# Fitting an antibody to a ribosomal protein domain

How can an antibody cover a surface where charged, polar and oily side chains lie side by side? Burying oily groups is generally favorable, but polar groups that lose their water need new partners. This is the problem posed by a patch of helix and strand on the target, a ribosomal protein eL8/eL30/eS12/Gadd45 domain-containing protein from Bacillota.

Target sequence: MTDKIYGMIGLSRKSGSLVLGFDLVEEQIKKKKLHLVIFTSDSSEKGRNHLIQLCDAYEVKYLEHGSKQELGKILNKLEVSFVGIRDKNMAGYIIKHD

Starting antibody Fv: VH: QVQLVQSGAEVKKPGASVKVSCKASGYTSTNVAIEWVRQAPRQGLEWMGEIHLDLRYKRLNQKFKDRVTMTRDTSTSTVYMELSSLRSEDTAVYYCARSEGRLPFAYWGQGTLVTVSS VL: DIVMTQTPLSLSVTPGQPASISCRSSQSLLFMPGINSLYWYLHKPGQPPQLLIYEGSKRFSGVPDRFSGSGSGTDFTLKISRVEAEDVGVYYCMQRLDTPKTFGGGTKVEIK

A model of the two together, with the target as the first chain:
């Protein structure tokens, strides 16, 4: 079964367009380097609340997709709850298939 | 001009469900959510949850997570809030409100009275 | 849950006189330097609530400049420099720093 969003997240990492984890995502939002933030349905509420307010302040789009274990598997990590996409076209692809 | 128009008042019996609609118009911003807030008689305002109009994101007050469902129809710009297993304490005016980025609950619907009585 | 406590519960004000409403939160609402996750709403009789002040001190579009918000952290104040008849209603503070989003209990403002 193919998940187009997970596919593009994987491609974004290979191309250097993916930002992983709360701290780097937060930093890159503030630097206006991200076009999309993705968080998993089981990500921490405190982390989501903070990043959502930050995205709203910096006009960065965001969506919820997947679980931290699934995202971790795709990114060869145990768990990943937050990622950011730098490339506008890759972000656009994800938004289109959301 | 942002307008939110809600469905009409409803009277329900305990154990039933109610589904309230909220149609948004005049929409031009990104990162826009429709949020639901209720006010029971002689009480303050209580947040129930939110759903985005365009992107897949919603968040529910844990108090209601097993009883509230929020859905949307993007073709009609309409959001629905359904509350199940109604109890007398669910008698309230239910508001939808539009949040825009830095501006939570920037625009409000007219409210929908839901009365739960035997 | 973050508890929001408003005082007073009600005010009766002579037209043209100032009014002041306090909101205290159980936790700091400071989100970023100079930005508190604190909002003020007015619920007029027969109307839906309306946003007055966002991020602690910023006036929403169309809100008269007689309304001002101040404070930081856990203590916030809404001031009305000269109360007018149209200002009658219940004023609420709200936070969205954490979920659930929570409101204060309200302050009813009436004209003498």
């Amino acid at each position: 079964m193919t998940d187009k969003i997970y596919g593009m997240i994987g491609l974004s990492r290979k191309s250097g367009s993916l930002v992983l984890g709360f701290d780097l995502v937060e930093e890159q939002i503030k630097k206006k380097k991200l076009h999309l933030v993705i968080f998993t349905s089981d990500s921490s509420e405190k982390g989501r609340n903070h990043l959502i307010q930050l995205c709203d302040a910096y006009e960065v789009k965001y969506l919820e997709h997947g679980s931290k274990q699934e995202l971790g598997k795709i990114l060869n990590k145990l768990e990943v709850s937050f990622v950011g996409i730098r490339d506008k076209n890759m972000a656009g692809y994800i938004i289109k298939h959301d | 001009q942002v307008q939110l128009v809600q469905s009409g008042a409803e009277v329900k019996k305990p154990g039933a469900s109610v589904k309230v609609s909220c149609k948004a118009s005049g929409y031009t911003s990104t990162n826009v959510a429709i949020e639901w807030v209720r006010q029971a008689p002689r009480q303050g305002l209580e947040w129930m949850g939110e759903i985005h109009l365009d992107l897949r994101y919603k968040r529910l007050n844990q108090k209601f997570k097993d009883r509230v469902t929020m859905t949307r129809d993007t073709s009609t710009s309409t959001v629905y809030m359904e509350l199940s297993s109604l109890r007398s304490e669910d008698t309230a005016v239910y508001y939808c409100a539009r949040s825009e980025g830095r501006l939570p609950f920037a625009y409000w619907g007219q409210g929908t009275l839901v009365t739960v009585s035997s | 849950d973050i508890v929001m406590t408003q005082t007073p519960l009600s005010l009766s004000v002579t037209p043209g006189q100032p009014a002041s409403i306090s909101c205290r939160s159980s936790q700091s609402l400071l989100f970023m330097p100079g930005i508190n996750s604190l909002y003020w709403y007015l619920h007029k009789p027969g109307q839906p609530p309306q946003l007055l002040i966002y991020e602690g001190s910023k006036r929403f579009s169309g809100v008269p400049d007689r309304f001002s918000g101040s404070g930081s952290g856990t203590d916030f104040t809404l001031k009305i420099s000269r109360v007018e008849a149209e200002d009658v209603g219940v004023y609420y503070c709200m936070q969205r720093l954490d979920t659930p989003k929570t409101f204060g209990g309200g302050t009813k403002v009436e004209i003498k």

All structures and outcomes here are computed predictions, with no experiment to confirm them. Numbering is sequential along each chain. Antibody residues are marked VH or VL, and unmarked residues belong to the target. Each variant is built on and compared with the reference, the best design so far.

## The helix around Gln53

Problem 1: What happens with glutamine in place of VH Arg102, arginine in place of VL Ser37 and glutamate in place of VL Asp98?

Solution: The variant underperforms in silico. VL Arg37 still hydrogen-bonds to Gln53, but VH Gln102 loses the packing against Ala57, and VL Glu98 loses the hydrogen bond to Asn49.

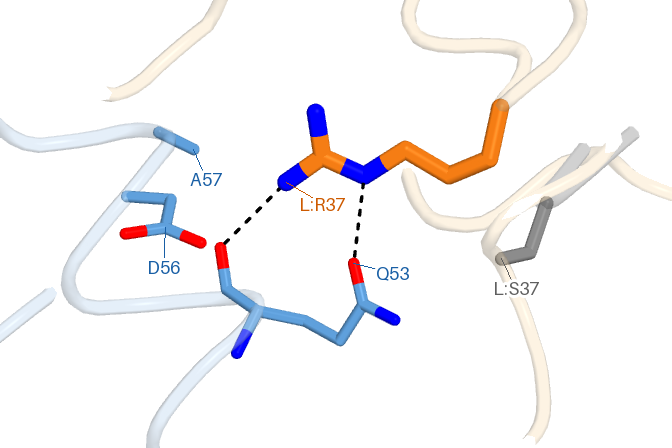
Arginine (orange) in place of VL Ser37 (gray), with target Gln53, Asp56 and Ala57 in blue. In every panel, a dashed line is a polar contact in that particular model; a bond that most other predictions lack is treated as absent in the text.

Problem 2: What about isoleucine in place of VH His52 and tyrosine in place of VL Ser37?

Solution: This pair comes out far behind in the prediction. The original residues hydrogen-bond to Tyr62 and Gln53, respectively. The variant cannot be placed reliably, so its contacts are unknown.

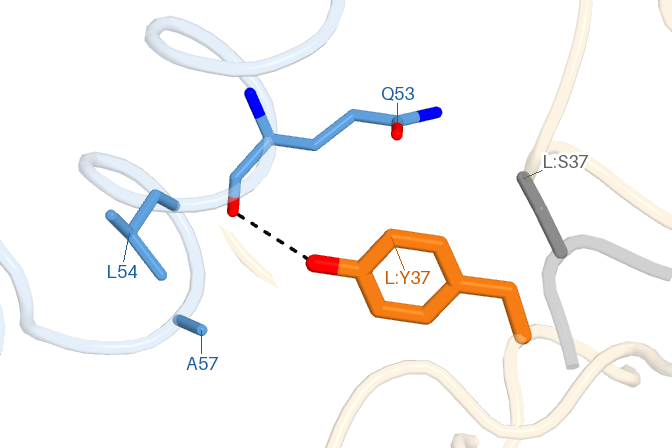
Tyrosine in place of VL Ser37, with target Gln53, Leu54 and Ala57.

## CDR-H2 and the target strand

Problem 3: How does the design fare with isoleucine in place of VH Leu55, tyrosine in place of VH Arg56 and asparagine in place of VL Arg96?

Solution: Predicted affinity is about unchanged, and the reference stays. VH Ile55 packs against Tyr62 instead of Lys61 and Ile95. The arginines' salt bridges to Asp98 and Asp56 disappear, so the contacts do not readily explain the tie.

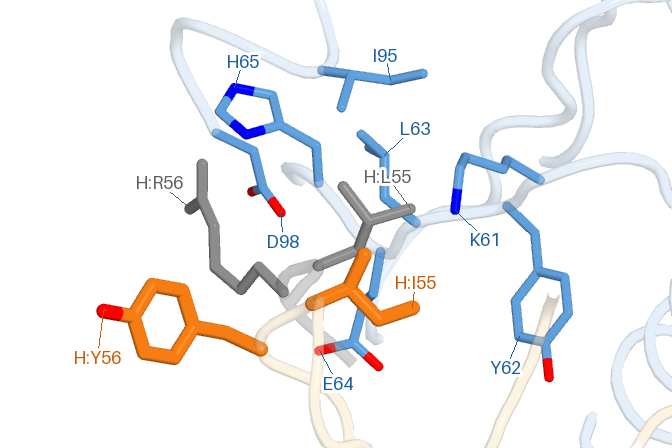
Tyrosine in place of VH Arg56 and isoleucine in place of VH Leu55, with target Lys61, Tyr62 and Asp98.

Problem 4: What follows from asparagine in place of VH Arg56, tryptophan in place of VH Tyr57 and tyrosine in place of VL Met32?

Solution: These changes are expected to reduce affinity. VH Trp57 keeps the contacts with Phe39, Ile52 and Tyr62 and adds Arg48 and Glu64, while VL Tyr32 rests against Lys30. VH Asn56 loses arginine's polar bonds. Broader packing evidently guarantees no gain.

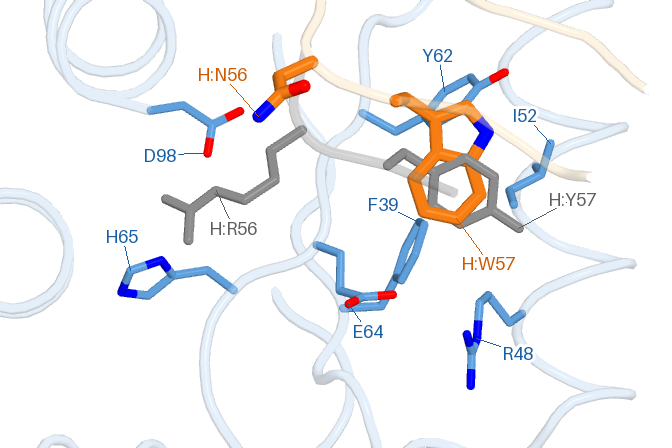
Tryptophan in place of VH Tyr57 and asparagine in place of VH Arg56, with target Phe39, Ile52, Tyr62 and Asp98.

Problem 5: What is the effect of lysine in place of VH Arg56 and glutamate in place of VL Met32?

Solution: The variant outperforms in silico and becomes the reference. Where VL Met32 only grazes Leu54 and Tyr58, glutamate forms a salt bridge with Lys30 and a hydrogen bond with His50. These may outweigh its proximity to negative Glu26 and the loss of polar bonds at VH 56, where lysine simply leans on Asp98.

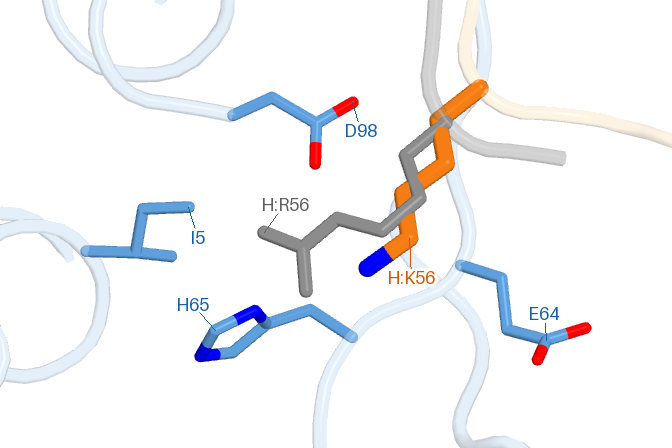
Lysine in place of VH Arg56, with target Glu64, His65 and Asp98.

## The VL loops and the helical face

Problem 6: What do phenylalanine in place of VL Leu97 and serine in place of VL Thr99 do in CDR-L3?

Solution: They come out behind in the prediction. VL Phe97 gains a backbone hydrogen bond to Gln53, but VL Ser99 lacks threonine's bond to Glu45, and VL Glu32 loses its bond to His50.

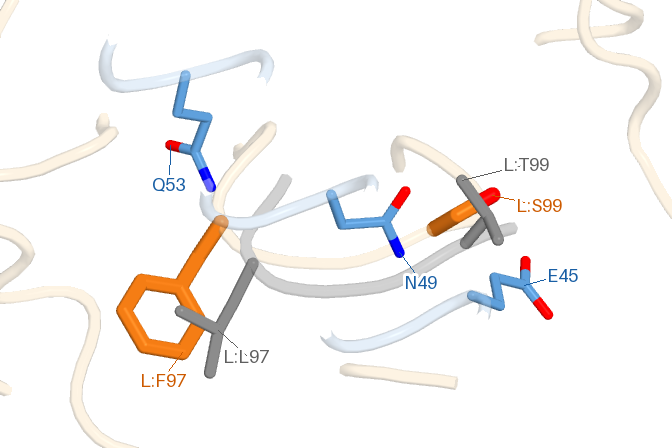
Phenylalanine in place of VL Leu97 and serine in place of VL Thr99, with target Glu45, Asn49 and Gln53.

Problem 7: How about arginine in place of VH Lys56, leucine in place of VL Phe31 and valine in place of VL Thr99?

Solution: Affinity is expected to fall. VL Val99 has no hydroxyl to offer Glu45, VL Leu31 keeps Gln53 and Leu54 but loses His50, and VH Arg56 does not recover its earlier bonds.

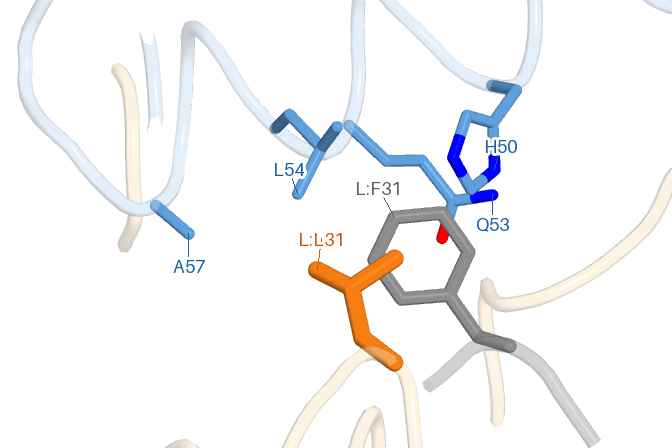
Leucine in place of VL Phe31, with target His50, Gln53 and Leu54.

Problem 8: What results from tryptophan in place of VH Arg102, tyrosine in place of VL Phe31 and arginine in place of VL Glu32?

Solution: The variant underperforms heavily in silico. VL Arg32 pairs with Glu26 but brings positive charge beside Lys30, a plausible penalty. VL Tyr31 loses Leu54 and VL Ser37 loses its bond to Gln53, while VH Trp102 retains Ala57.

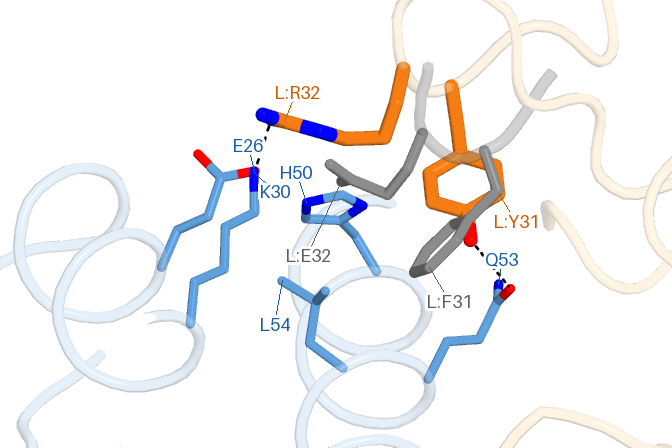
Arginine in place of VL Glu32 and tyrosine in place of VL Phe31, with target Glu26, Lys30 and Leu54.

Problem 9: Where do tryptophan in place of VH Tyr57 and serine in place of VL Phe31 leave the design?

Solution: It comes out far behind in the prediction. Serine seems too small to cover His50, Gln53 and Leu54 as phenylalanine does. VH Trp57 preserves tyrosine's contacts, but nearby VH Leu55 loses Lys61 and Tyr62, so either change could contribute.

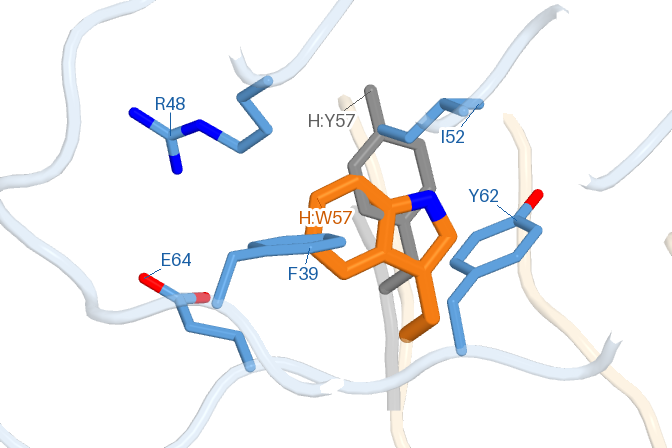
Tryptophan in place of VH Tyr57, with target Phe39, Ile52 and Tyr62.

Problem 10: What happens with glutamate in place of VH Arg59, glutamine in place of VL Glu32 and histidine in place of VL Leu97?

Solution: Expected affinity drops sharply. No dependable complex emerges to show why. Glutamine cannot keep the salt bridge to Lys30, while the other two positions have little target contact in the reference.

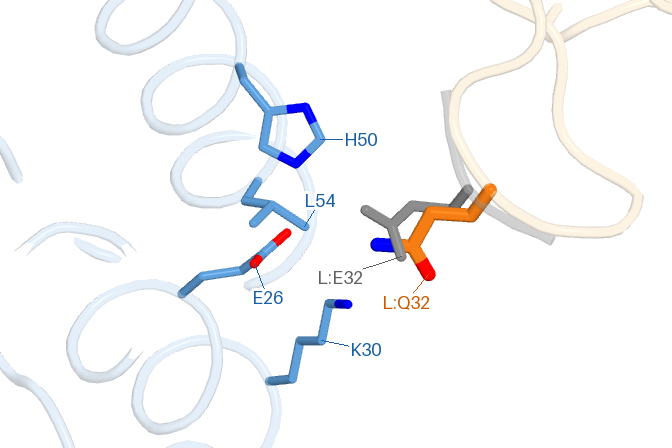
Glutamine in place of VL Glu32, overlaid on the reference pose, with target Glu26, Lys30 and His50.

Problem 11: What about isoleucine in place of VH His52, tyrosine in place of VL Phe31 and isoleucine in place of VL Glu32?

Solution: This set underperforms by a wide margin in silico. VL Ile32 trades polar bonds with Lys30 and His50 for packing against Leu54 and Tyr58. VH Ile52 cannot keep histidine's hydrogen bond to Tyr62, and VL Tyr31 loses His50.

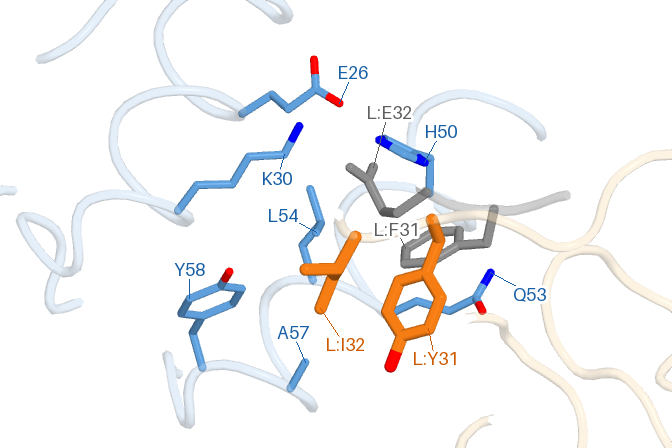
Isoleucine in place of VL Glu32 and tyrosine in place of VL Phe31, with target Lys30, His50, Leu54 and Tyr58.

## CDR-H1, CDR-H2 and CDR-L1

Problem 12: What follows from isoleucine in place of VH Thr30, asparagine in place of VH Leu55 and leucine in place of VL Phe31?

Solution: The changes are expected to enhance affinity, and all enter the reference. VH Thr30 only brushes Glu59, whereas isoleucine lies along Glu59, Val60 and Lys61. VH Asn55 exchanges packing for a hydrogen bond to the Tyr62 backbone, a natural partner for an amide. VL Leu31 keeps phenylalanine's contacts, suggesting that the gain arises in VH.

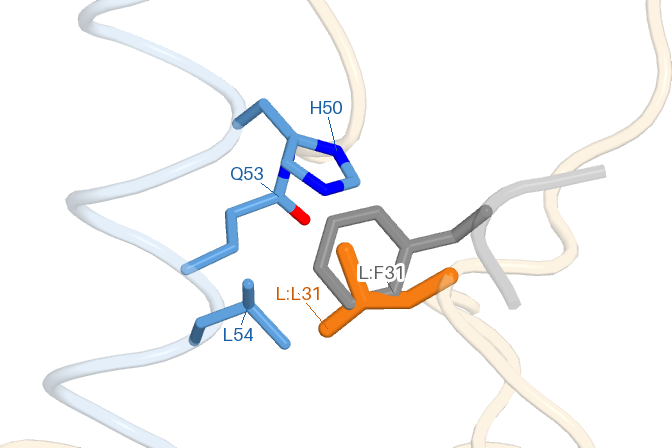
Leucine in place of VL Phe31, with target His50, Gln53 and Leu54.

Problem 13: How do asparagine in place of VH Ile30, tryptophan in place of VH Asn31 and valine in place of VH Asn55 fare?

Solution: They underperform in silico. VH Trp31 lies against the target but forfeits hydrogen bonds to Asp56 and the backbone of Val60 and Tyr62. VH Val55 also gives up a bond to the Tyr62 backbone, and VH Asn30 scarcely reaches Lys61.

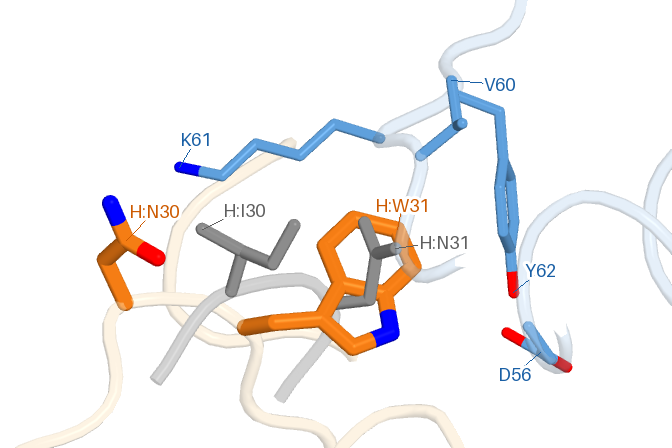
Tryptophan in place of VH Asn31 and asparagine in place of VH Ile30, with target Asp56, Val60 and Tyr62 and the reference overlaid on the new pose.

Problem 14: What is the effect of glycine in place of VL Leu31, lysine in place of VL Glu32 and serine in place of VL Arg96?

Solution: The prediction puts this variant behind. Glycine has no side chain to cover the helix, lysine loses glutamate's bonds to Lys30 and Tyr58, and serine drops the salt bridge to Asp56.

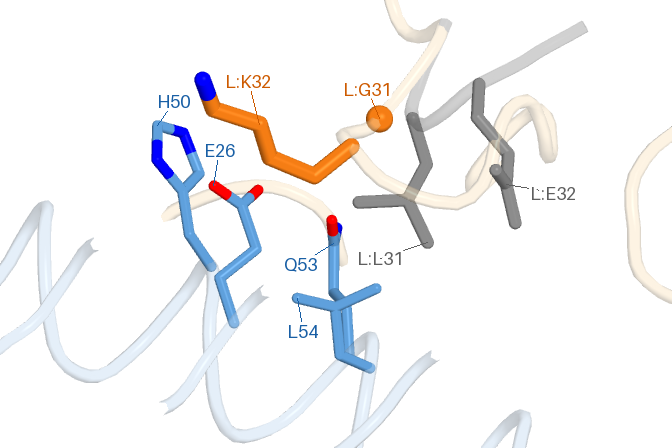
Lysine in place of VL Glu32 and glycine in place of VL Leu31, with target His50, Gln53 and Leu54 and the reference overlaid on the new pose.

## CDR-H3 and CDR-L3

Problem 15: What results from isoleucine in place of VH Pro104, phenylalanine in place of VL Leu97 and serine in place of VL Thr99?

Solution: The variant comes out ahead in the prediction and becomes the reference. VL Phe97 keeps the backbone bond to Gln53 and, unlike in Problem 6, VL Ser99 holds Glu45. Neither residue at VH 104 steadily touches the target, yet VH Arg102 gains packing against Asp56 and Ala57, perhaps because the loop adjusts. The reference also differs from that of Problem 6, so isoleucine cannot take sole credit.

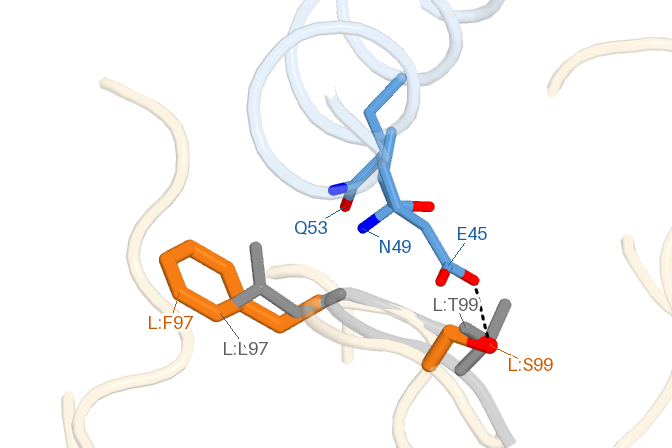
Phenylalanine in place of VL Leu97 and serine in place of VL Thr99, with target Glu45, Asn49 and Gln53.

## What the target asks of a binder

This last variant is the best overall, far ahead of the start in the prediction. It carries VH Ile30, VH Asn55, VH Lys56, VH Ile104, VL Leu31, VL Glu32, VL Phe97 and VL Ser99.

Final sequence: VH: QVQLVQSGAEVKKPGASVKVSCKASGYTSINVAIEWVRQAPRQGLEWMGEIHLDNKYKRLNQKFKDRVTMTRDTSTSTVYMELSSLRSEDTAVYYCARSEGRLIFAYWGQGTLVTVSS VL: DIVMTQTPLSLSVTPGQPASISCRSSQSLLLEPGINSLYWYLHKPGQPPQLLIYEGSKRFSGVPDRFSGSGSGTDFTLKISRVEAEDVGVYYCMQRFDSPKTFGGGTKVEIK

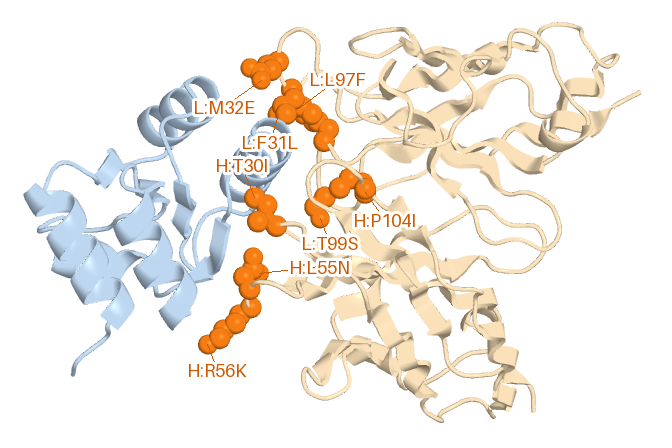
The final complex, with the target pale blue, the antibody pale orange and changed side chains as orange spheres.

Because the changes come in groups, single-position preferences remain inferences. Along the strand and adjoining loop, the predictions favor an oily side chain at VH 30 and amides at VH 31 and VH 55 that bond to the target's backbone. They also favor keeping VH His52 against Tyr62 and VH Tyr57 over Phe39 and Ile52.

On the helical face, they favor leucine or phenylalanine at VL 31, glutamate at VL 32 near Lys30 and Tyr58, and small hydroxyl side chains at VL 37 and VL 99 for Gln53 and Glu45. VH Arg102 and VL Arg96 meet Asp56, although one variant loses the latter without net cost.

The predictions weigh against variants with tiny residues or tyrosine at VL 31, positive or neutral replacements for VL Glu32, bulky residues at VL 37, isoleucine at VH 52, or tryptophan at VH 31 or VH 57.